A tyrosine on a loop of the target, with an isoleucine beside it, offers a binder a broad ring to pack against and a hydroxyl for hydrogen bonding. The target is plethodontid modulating factor from Panagrolaimus sp. JU765, possibly a single domain of it, and the binder is a 124-residue nanobody. All structures and outcomes here come from computational prediction rather than measurement.

Target sequence: MNQLSVLIFFSSFFVSFAQNLVLKACCNGETSCKEFKQPEEMFGIACCGSNPMNQFDEICCDGVTRNRRQGATYIDRCCGNQTLSYDQTCCQGIVHNIPNAECCGNQAYSRSNTNVLCCNSVLNLNVP

Starting nanobody: EVQLVESGGGLVRAGGSLRLSCAASLRTSSSTKQLWGWFRQDPGKEREFVAAIVMLTGRTSYPDSVKGRFTISKDNARNAVYLQMNNLKPEDTAVYYCAVILDFFNSAGDFDYWGQGTQVTVSS

Predicted structure:
């Protein structure tokens, strides 16, 4: 379990007018940490392995920090260590650009394709 | 168990406007981590992302097909979201669904709950 630490550090003269808060988030006690400058980022800070991330803009996929895709940013998911958008299908860690597809092992095919058959994770083409 | 109820659909002429509402049937104890979305689908076509909003921050996301015409908004007190649809076109005709992820930060990315849908029909 990676331990999240949030340090709020001010010099004494910053305390009195105070509100350019720079938050440092550190994972696993590391001294070299990531700084976050927007107040709402505090609510989304998490560790992706040892890498601190802002979960509003980033996603953790198998320990790898990824930026969320533009245009559908907030509905991205993971497929292995890659992002998966709503218009994609994940088959055994492989991203396919076929929305709502059927998987046959790590291959994907359209649900409307009646010319294929998946048998023991082997996709058979041109099935009458 | 959370049930989402959409309302505000109907028939409108091209160039017109509609406002959809979606509310949860039960109030959750915390809305700050929630992500709400609108999707649309015609029979035989793929579901299309329309809009999303992060309830804590009000950050929004739209695809290019509706950007500038549609606006998602929230009411944290009522645990509800709205979709203002302006300058409607016949291609906007679809069943519109709302959906929610209750904990966006700890989600596997699938929406937890979906509404039943509300029909929007735009005539020329």

Numbering runs sequentially along each chain and follows no antibody scheme. At the start, binder Phe39, Phe49 and Phe111 gather around target Ile75, CDR2 meets target Phe56, Asp57 and Tyr74, and CDR3 reaches target Phe43 and Arg68. Each variant is built on, and compared with, the best design so far, called the incumbent. All changes are in the binder.

The first variant combines F105A and A108S in CDR3, where Phe105 rests on target Phe43, Gly44, Gln55 and Phe56, and Ala108 grazes target Arg77. The prediction places it below the starting design. No reliable pose emerges. Removing the ring may cost packing in this setting, but its effect cannot be separated from that of the serine.

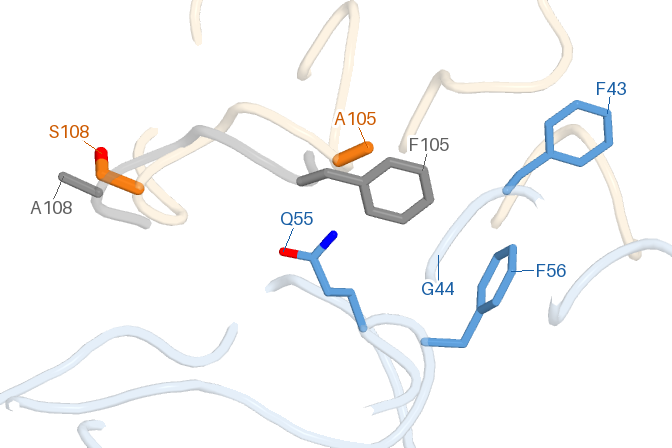
F105A and A108S near target Phe43, Gly44, Gln55 and Phe56, with old side chains gray, new ones orange and target residues blue. Each close-up shows one of several predicted models, with close polar atoms joined by dashes; the text follows the consensus of the predictions, so the two can differ.

I101L and S107P alter two CDR3 residues with no consistent target contact. With these changes, the complex is predicted to form more readily, and both are carried forward. Leu101 lightly touches target Tyr74 and Arg77, while Pro107 sits against target Ile59 and Cys78. The backbones of binder Phe104 and Gly109 gain hydrogen bonds to target Arg68 and Arg77, respectively, and binder Ser61 gains one to the backbone of target Thr73. Proline may both supply a compact nonpolar surface and steady the loop, though the leucine could share the credit.

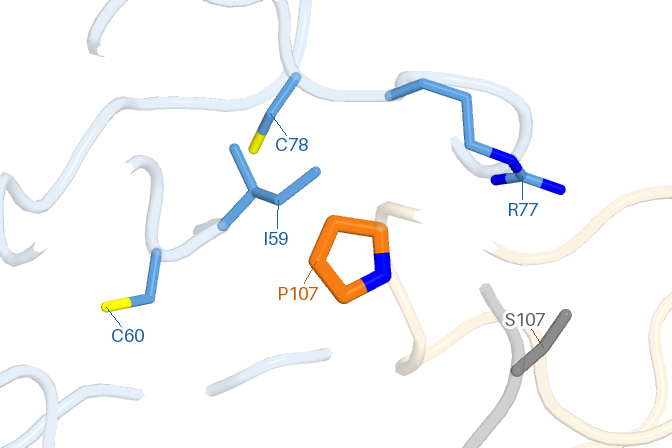
S107P beside target Ile59, Cys60, Arg77 and Cys78, with the old binder laid onto the new pose.

V54E and S61Q fall in CDR2. Val54 lies against target Tyr74, and Ser61 hydrogen-bonds to the backbone of target Gly71, Ala72 and Thr73 while touching Ala72 and Tyr74. Versus the incumbent, this variant is predicted to bind worse. Glu54 only brushes target Phe56, and Gln61 bonds to the Tyr74 backbone instead. Binder Arg59 gains a hydrogen bond to the Phe56 backbone but, like Leu35 and Phe104, stops packing on Tyr74. The charged and longer replacements probably disturb the cluster around that ring.

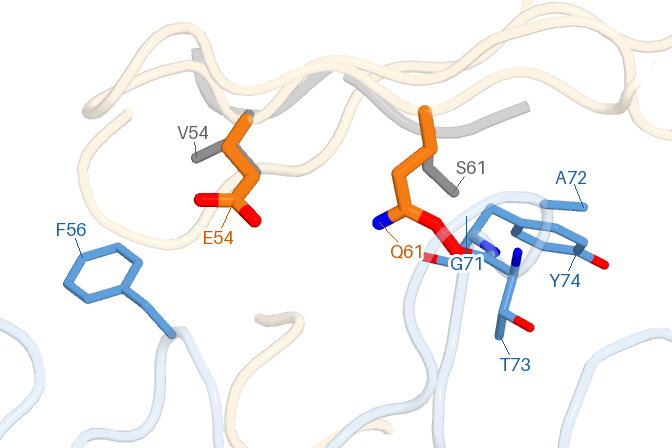
S61Q and V54E with target Phe56, Gly71, Ala72, Thr73 and Tyr74.

S61K and F105Y replace the serine bonded to the target's Gly71–Thr73 backbone and add a hydroxyl to the ring lying by target Phe43 and Phe56. Upon these changes, the modelled complex forms far less readily. Its pose is uncertain, but lysine is plausibly too long to reproduce serine's close-range hydrogen bonds, and the hydroxyl may add a cost of its own.

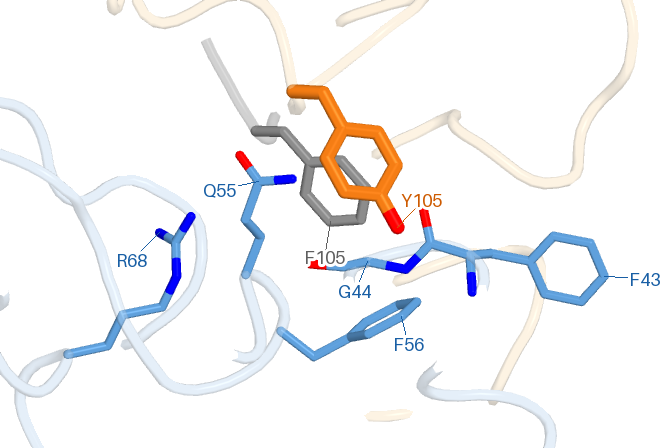
F105Y near target Phe43, Gln55, Phe56 and Arg68, with the variant laid onto the earlier design's pose.

T32P and F105K change two residues that both touch target Phe43, one from CDR1 and one from CDR3. For this variant, the predicted strength of binding shrinks sharply. The model finds no dependable arrangement. Lysine would bring a charge to a largely aromatic patch, and proline may distort CDR1.

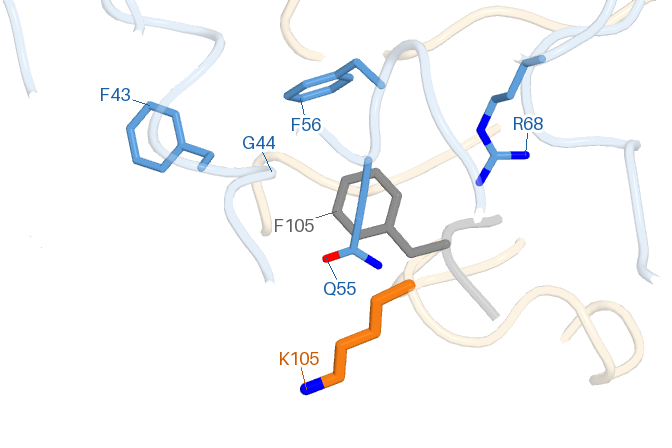
F105K with target Phe43, Gly44, Gln55, Phe56 and Arg68.

R59M removes a CDR2 arginine that forms a salt bridge with target Asp57 and both packs on and hydrogen-bonds to target Tyr74, while P107D replaces the proline on target Ile59 and Cys78. The pair severely compromises predicted affinity. No trustworthy pose results. Methionine cannot make arginine's polar contacts, and aspartate seems ill suited to a nonpolar spot.

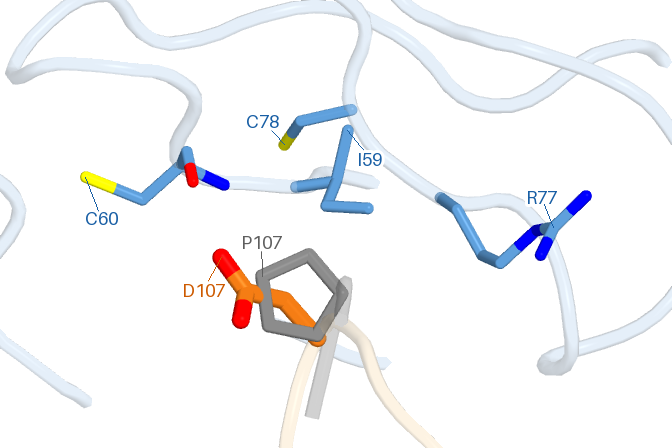
P107D with target Ile59, Cys60, Arg77 and Cys78.

S61P and P107L put a proline beside the target's Gly71–Thr73 backbone and take away the one on target Ile59 and Cys78. The calculation ranks this variant far below the incumbent. The binder is not placed with confidence. Pro61 has no hydroxyl to offer, and Leu107, although nonpolar, is larger than proline and does not restrain the backbone in the same way.

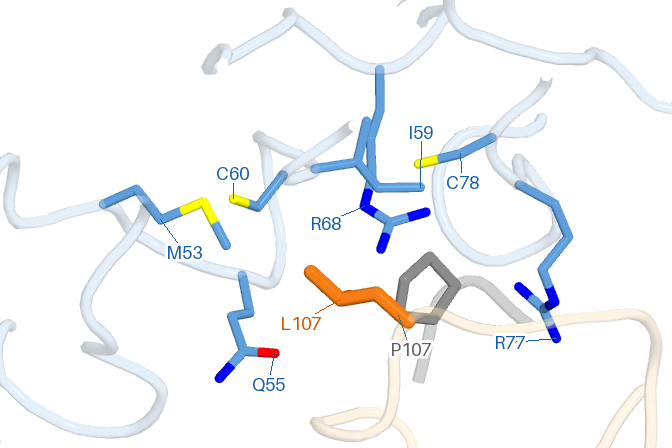
P107L among target Met53, Gln55, Ile59, Cys60, Arg68, Arg77 and Cys78.

L35P and L56V replace a CDR1 leucine on target Tyr74 and a CDR2 leucine on target Phe43. If the binder undergoes both, its complex is expected to form much less readily. The pose is unresolved. Both replacements have less reach toward the aromatic rings, and proline may also disrupt the binder's local backbone.

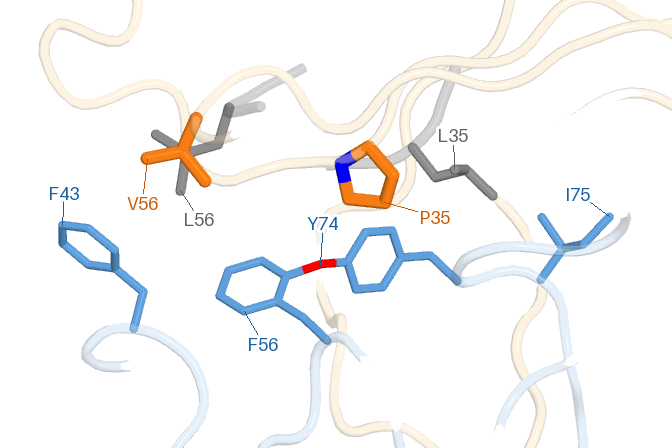
L56V and L35P with target Phe43, Phe56, Tyr74 and Ile75.

R59P and A108T change the arginine that engages target Asp57 and Tyr74 and the alanine at the edge of target Arg77. Relative to the incumbent, the variant binds worse in the model. Pro59 still touches Tyr74 but makes neither the salt bridge nor the hydrogen bond, and Thr108 has no lasting contact. Binder Thr57 also loses its packing on target Phe56, and Ser61 its packing on Tyr74, suggesting a general loosening of CDR2.

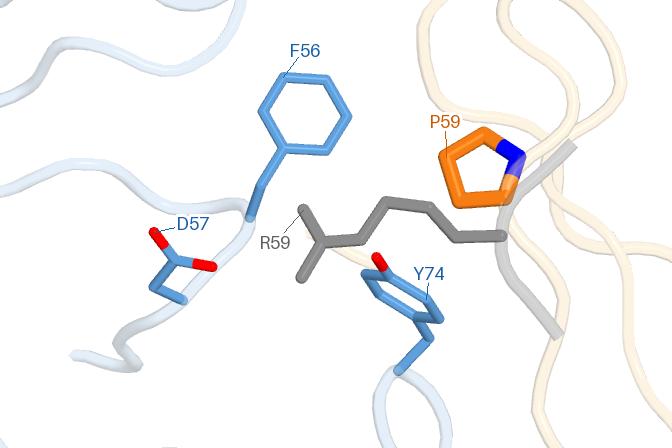
R59P with target Phe56, Asp57 and Tyr74.

F105H and P107W alter the CDR3 residues that rest on the target's Phe43–Phe56 patch and on its Ile59 and Cys78. Upon these changes, the complex is predicted to form far less readily. No pose is well supported. Histidine brings polarity to the patch, and tryptophan is probably too bulky for the space that proline fills.

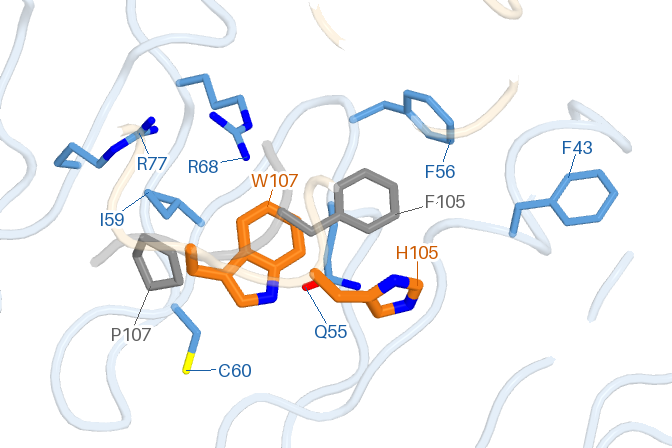
F105H and P107W near target Phe43, Phe56, Ile59, Cys60 and Arg77, with the variant laid onto the earlier design's pose.

F104W and G109D also lie in CDR3. Phe104 packs against target Phe56, Arg68 and Tyr74 and bonds through its backbone to Arg68, while the Gly109 backbone bonds to target Arg77. For this variant, computed binding strength falls steeply. There is no credible pose to inspect. The larger ring may crowd its neighbours, and aspartate, despite the nearby positive charge, may not allow the backbone shape that glycine adopts.

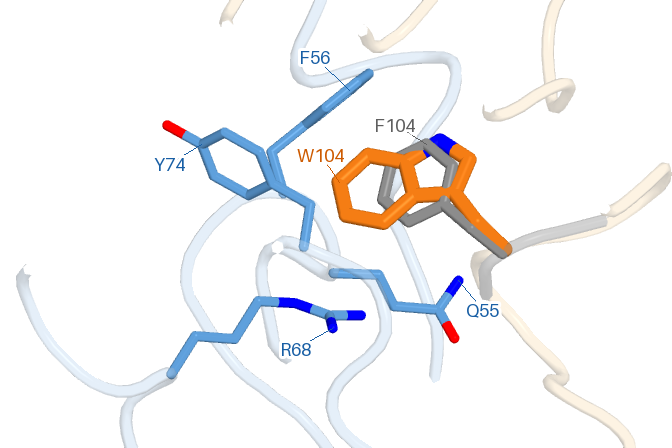
F104W with target Gln55, Phe56, Arg68 and Tyr74.

L56F enlarges the CDR2 leucine on target Phe43, and F111L shrinks the CDR3 phenylalanine on target Ile75. Together they greatly weaken predicted affinity. The placement of the binder is unreliable. Both sites remain hydrophobic, which suggests that size and shape matter at one or both.

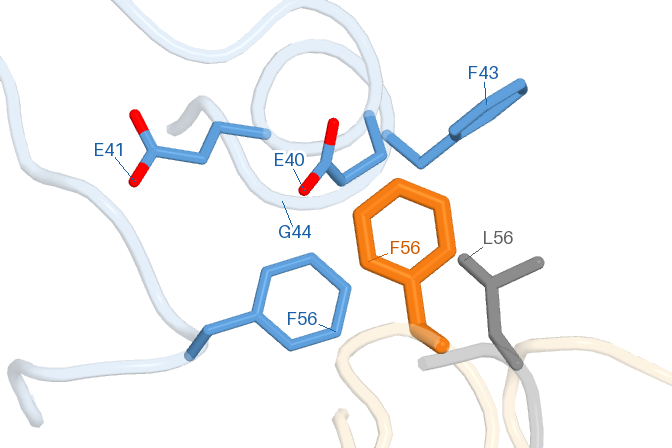
L56F near target Glu40, Glu41, Phe43, Gly44 and Phe56, with the variant laid onto the earlier design's pose.

R59I and F104W change two residues that flank target Tyr74, the arginine also pairing with target Asp57. The prediction puts the variant far below the incumbent. The model does not settle on a pose. Isoleucine lacks arginine's reach and polar tip, and tryptophan may again be too large, although it is never tested alone.

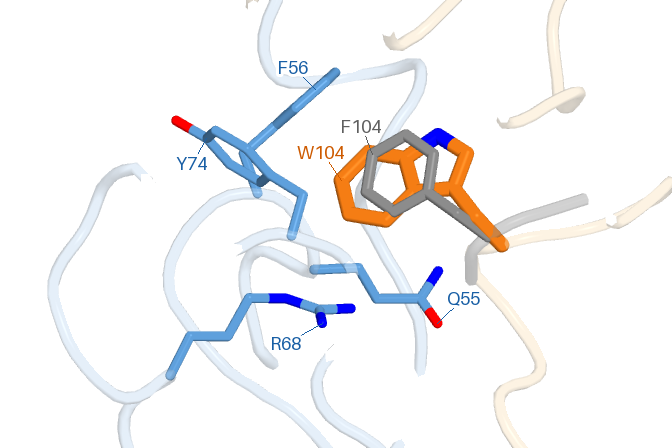
F104W, from the variant that also carries R59I, with target Gln55, Phe56, Arg68 and Tyr74.

S61W and G109Q replace two small residues, one hydrogen-bonded to the target's Gly71–Thr73 backbone and the other to target Arg77. With both, the complex is expected to form much less readily. No convincing pose is found. Each adds considerable bulk where the chains approach closely, so crowding is a likely cause.

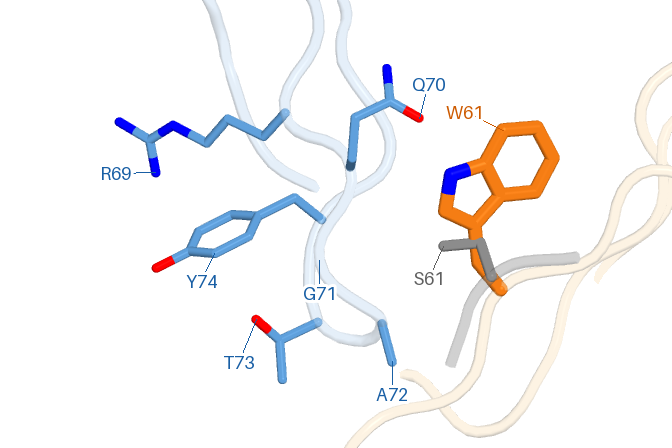
S61W beside the target segment from Arg69 to Tyr74.

T32H and T57I replace a CDR1 threonine on target Phe43 and a CDR2 threonine on target Phe56. Versus the incumbent, this variant is predicted to bind better, and both changes are kept. His32 retains the Phe43 contact, and Ile57 touches target Glu40 as well as Phe56. Binder Pro107 trades its packing on target Cys78 for Arg77. Isoleucine keeps threonine's branching while offering more nonpolar surface, which may suit the aromatic patch, but neither change is isolated.

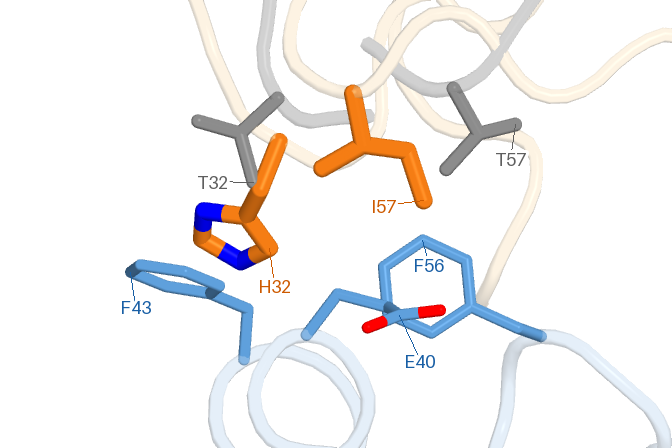
T32H and T57I with target Glu40, Phe43 and Phe56.

S30D changes a CDR1 serine with no regular target contact, and F105A trims the ring that now rests on target Gly44, Gln55 and Phe56. Upon these changes, the modelled complex forms more readily, and the variant becomes the incumbent. The pose shifts. Ala105 touches Gln55 and makes a backbone-to-backbone hydrogen bond with target Cys60, while Asp30 remains without a steady partner. Binder Val54 gains packing on target Phe56, and Leu56 and Ile57 on target Phe43. Lost are the contacts of binder His32 with Phe43 and Phe49 with target Ala72, and the salt bridge from binder Arg59 to target Asp57. The smaller side chain may let CDR3 draw closer while CDR2 covers the aromatic patch. Since F105A fares worse alongside A108S in the starting design, any benefit appears to depend on context.

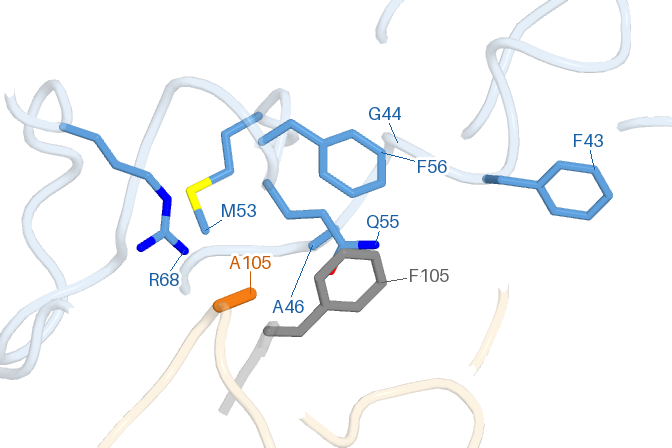
F105A among target Phe43, Gly44, Ala46, Met53, Gln55, Phe56 and Arg68.

The best design overall carries S30D, T32H, T57I, I101L, F105A and S107P. It is predicted to bind far better than the starting nanobody, and its interface is modelled with confidence.

Final sequence: EVQLVESGGGLVRAGGSLRLSCAASLRTSDSHKQLWGWFRQDPGKEREFVAAIVMLIGRTSYPDSVKGRFTISKDNARNAVYLQMNNLKPEDTAVYYCAVLLDFANPAGDFDYWGQGTQVTVSS

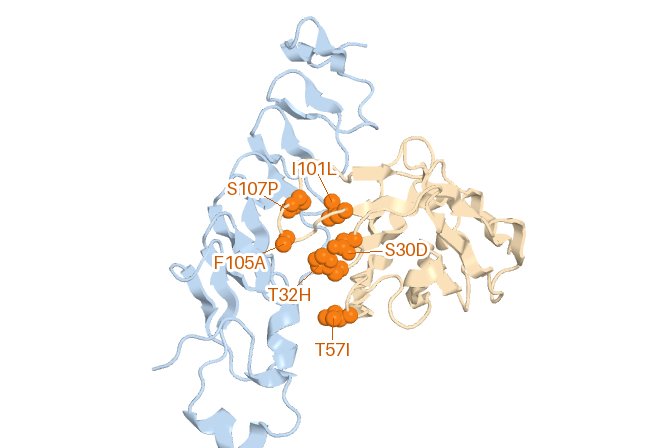
The final complex, with the target pale blue, the binder pale orange and side chains that differ from the start as orange spheres.

For this target, the predictions favor nonpolar cover on two neighbouring patches. Binder Leu35, Phe39, Phe49, Leu101 and Phe111 surround target Ile75, and Leu35, Val54, Arg59 and Phe104 pack on the adjacent Tyr74. Target Phe43 and Phe56 take aliphatic side chains at binder positions 54, 56 and 57, with Arg59 and Phe104 also on Phe56. The long arginine remains at 59 even without its salt bridge, perhaps for its packing.

Along the target's strands, the favored CDR3 is compact. Binder Ala105 and Ala108 pair their backbones with target Cys60 and Cys78, Asn106 bonds to the backbone of target Cys47, and Pro107 lies on target Ile59, Arg77 and Cys78. Binder Asp110 adds a salt bridge to target Arg77, and framework Glu46 a hydrogen bond to target Ser110.

The predictions also favor keeping binder Ser61, Pro107 and Gly109. They disfavor variants with tryptophan at 104, charge at 54 or 105, resized side chains at 56 or 111, or proline at 32, 35, 59 or 61. Because every variant carries two changes, these preferences for individual positions remain inferences.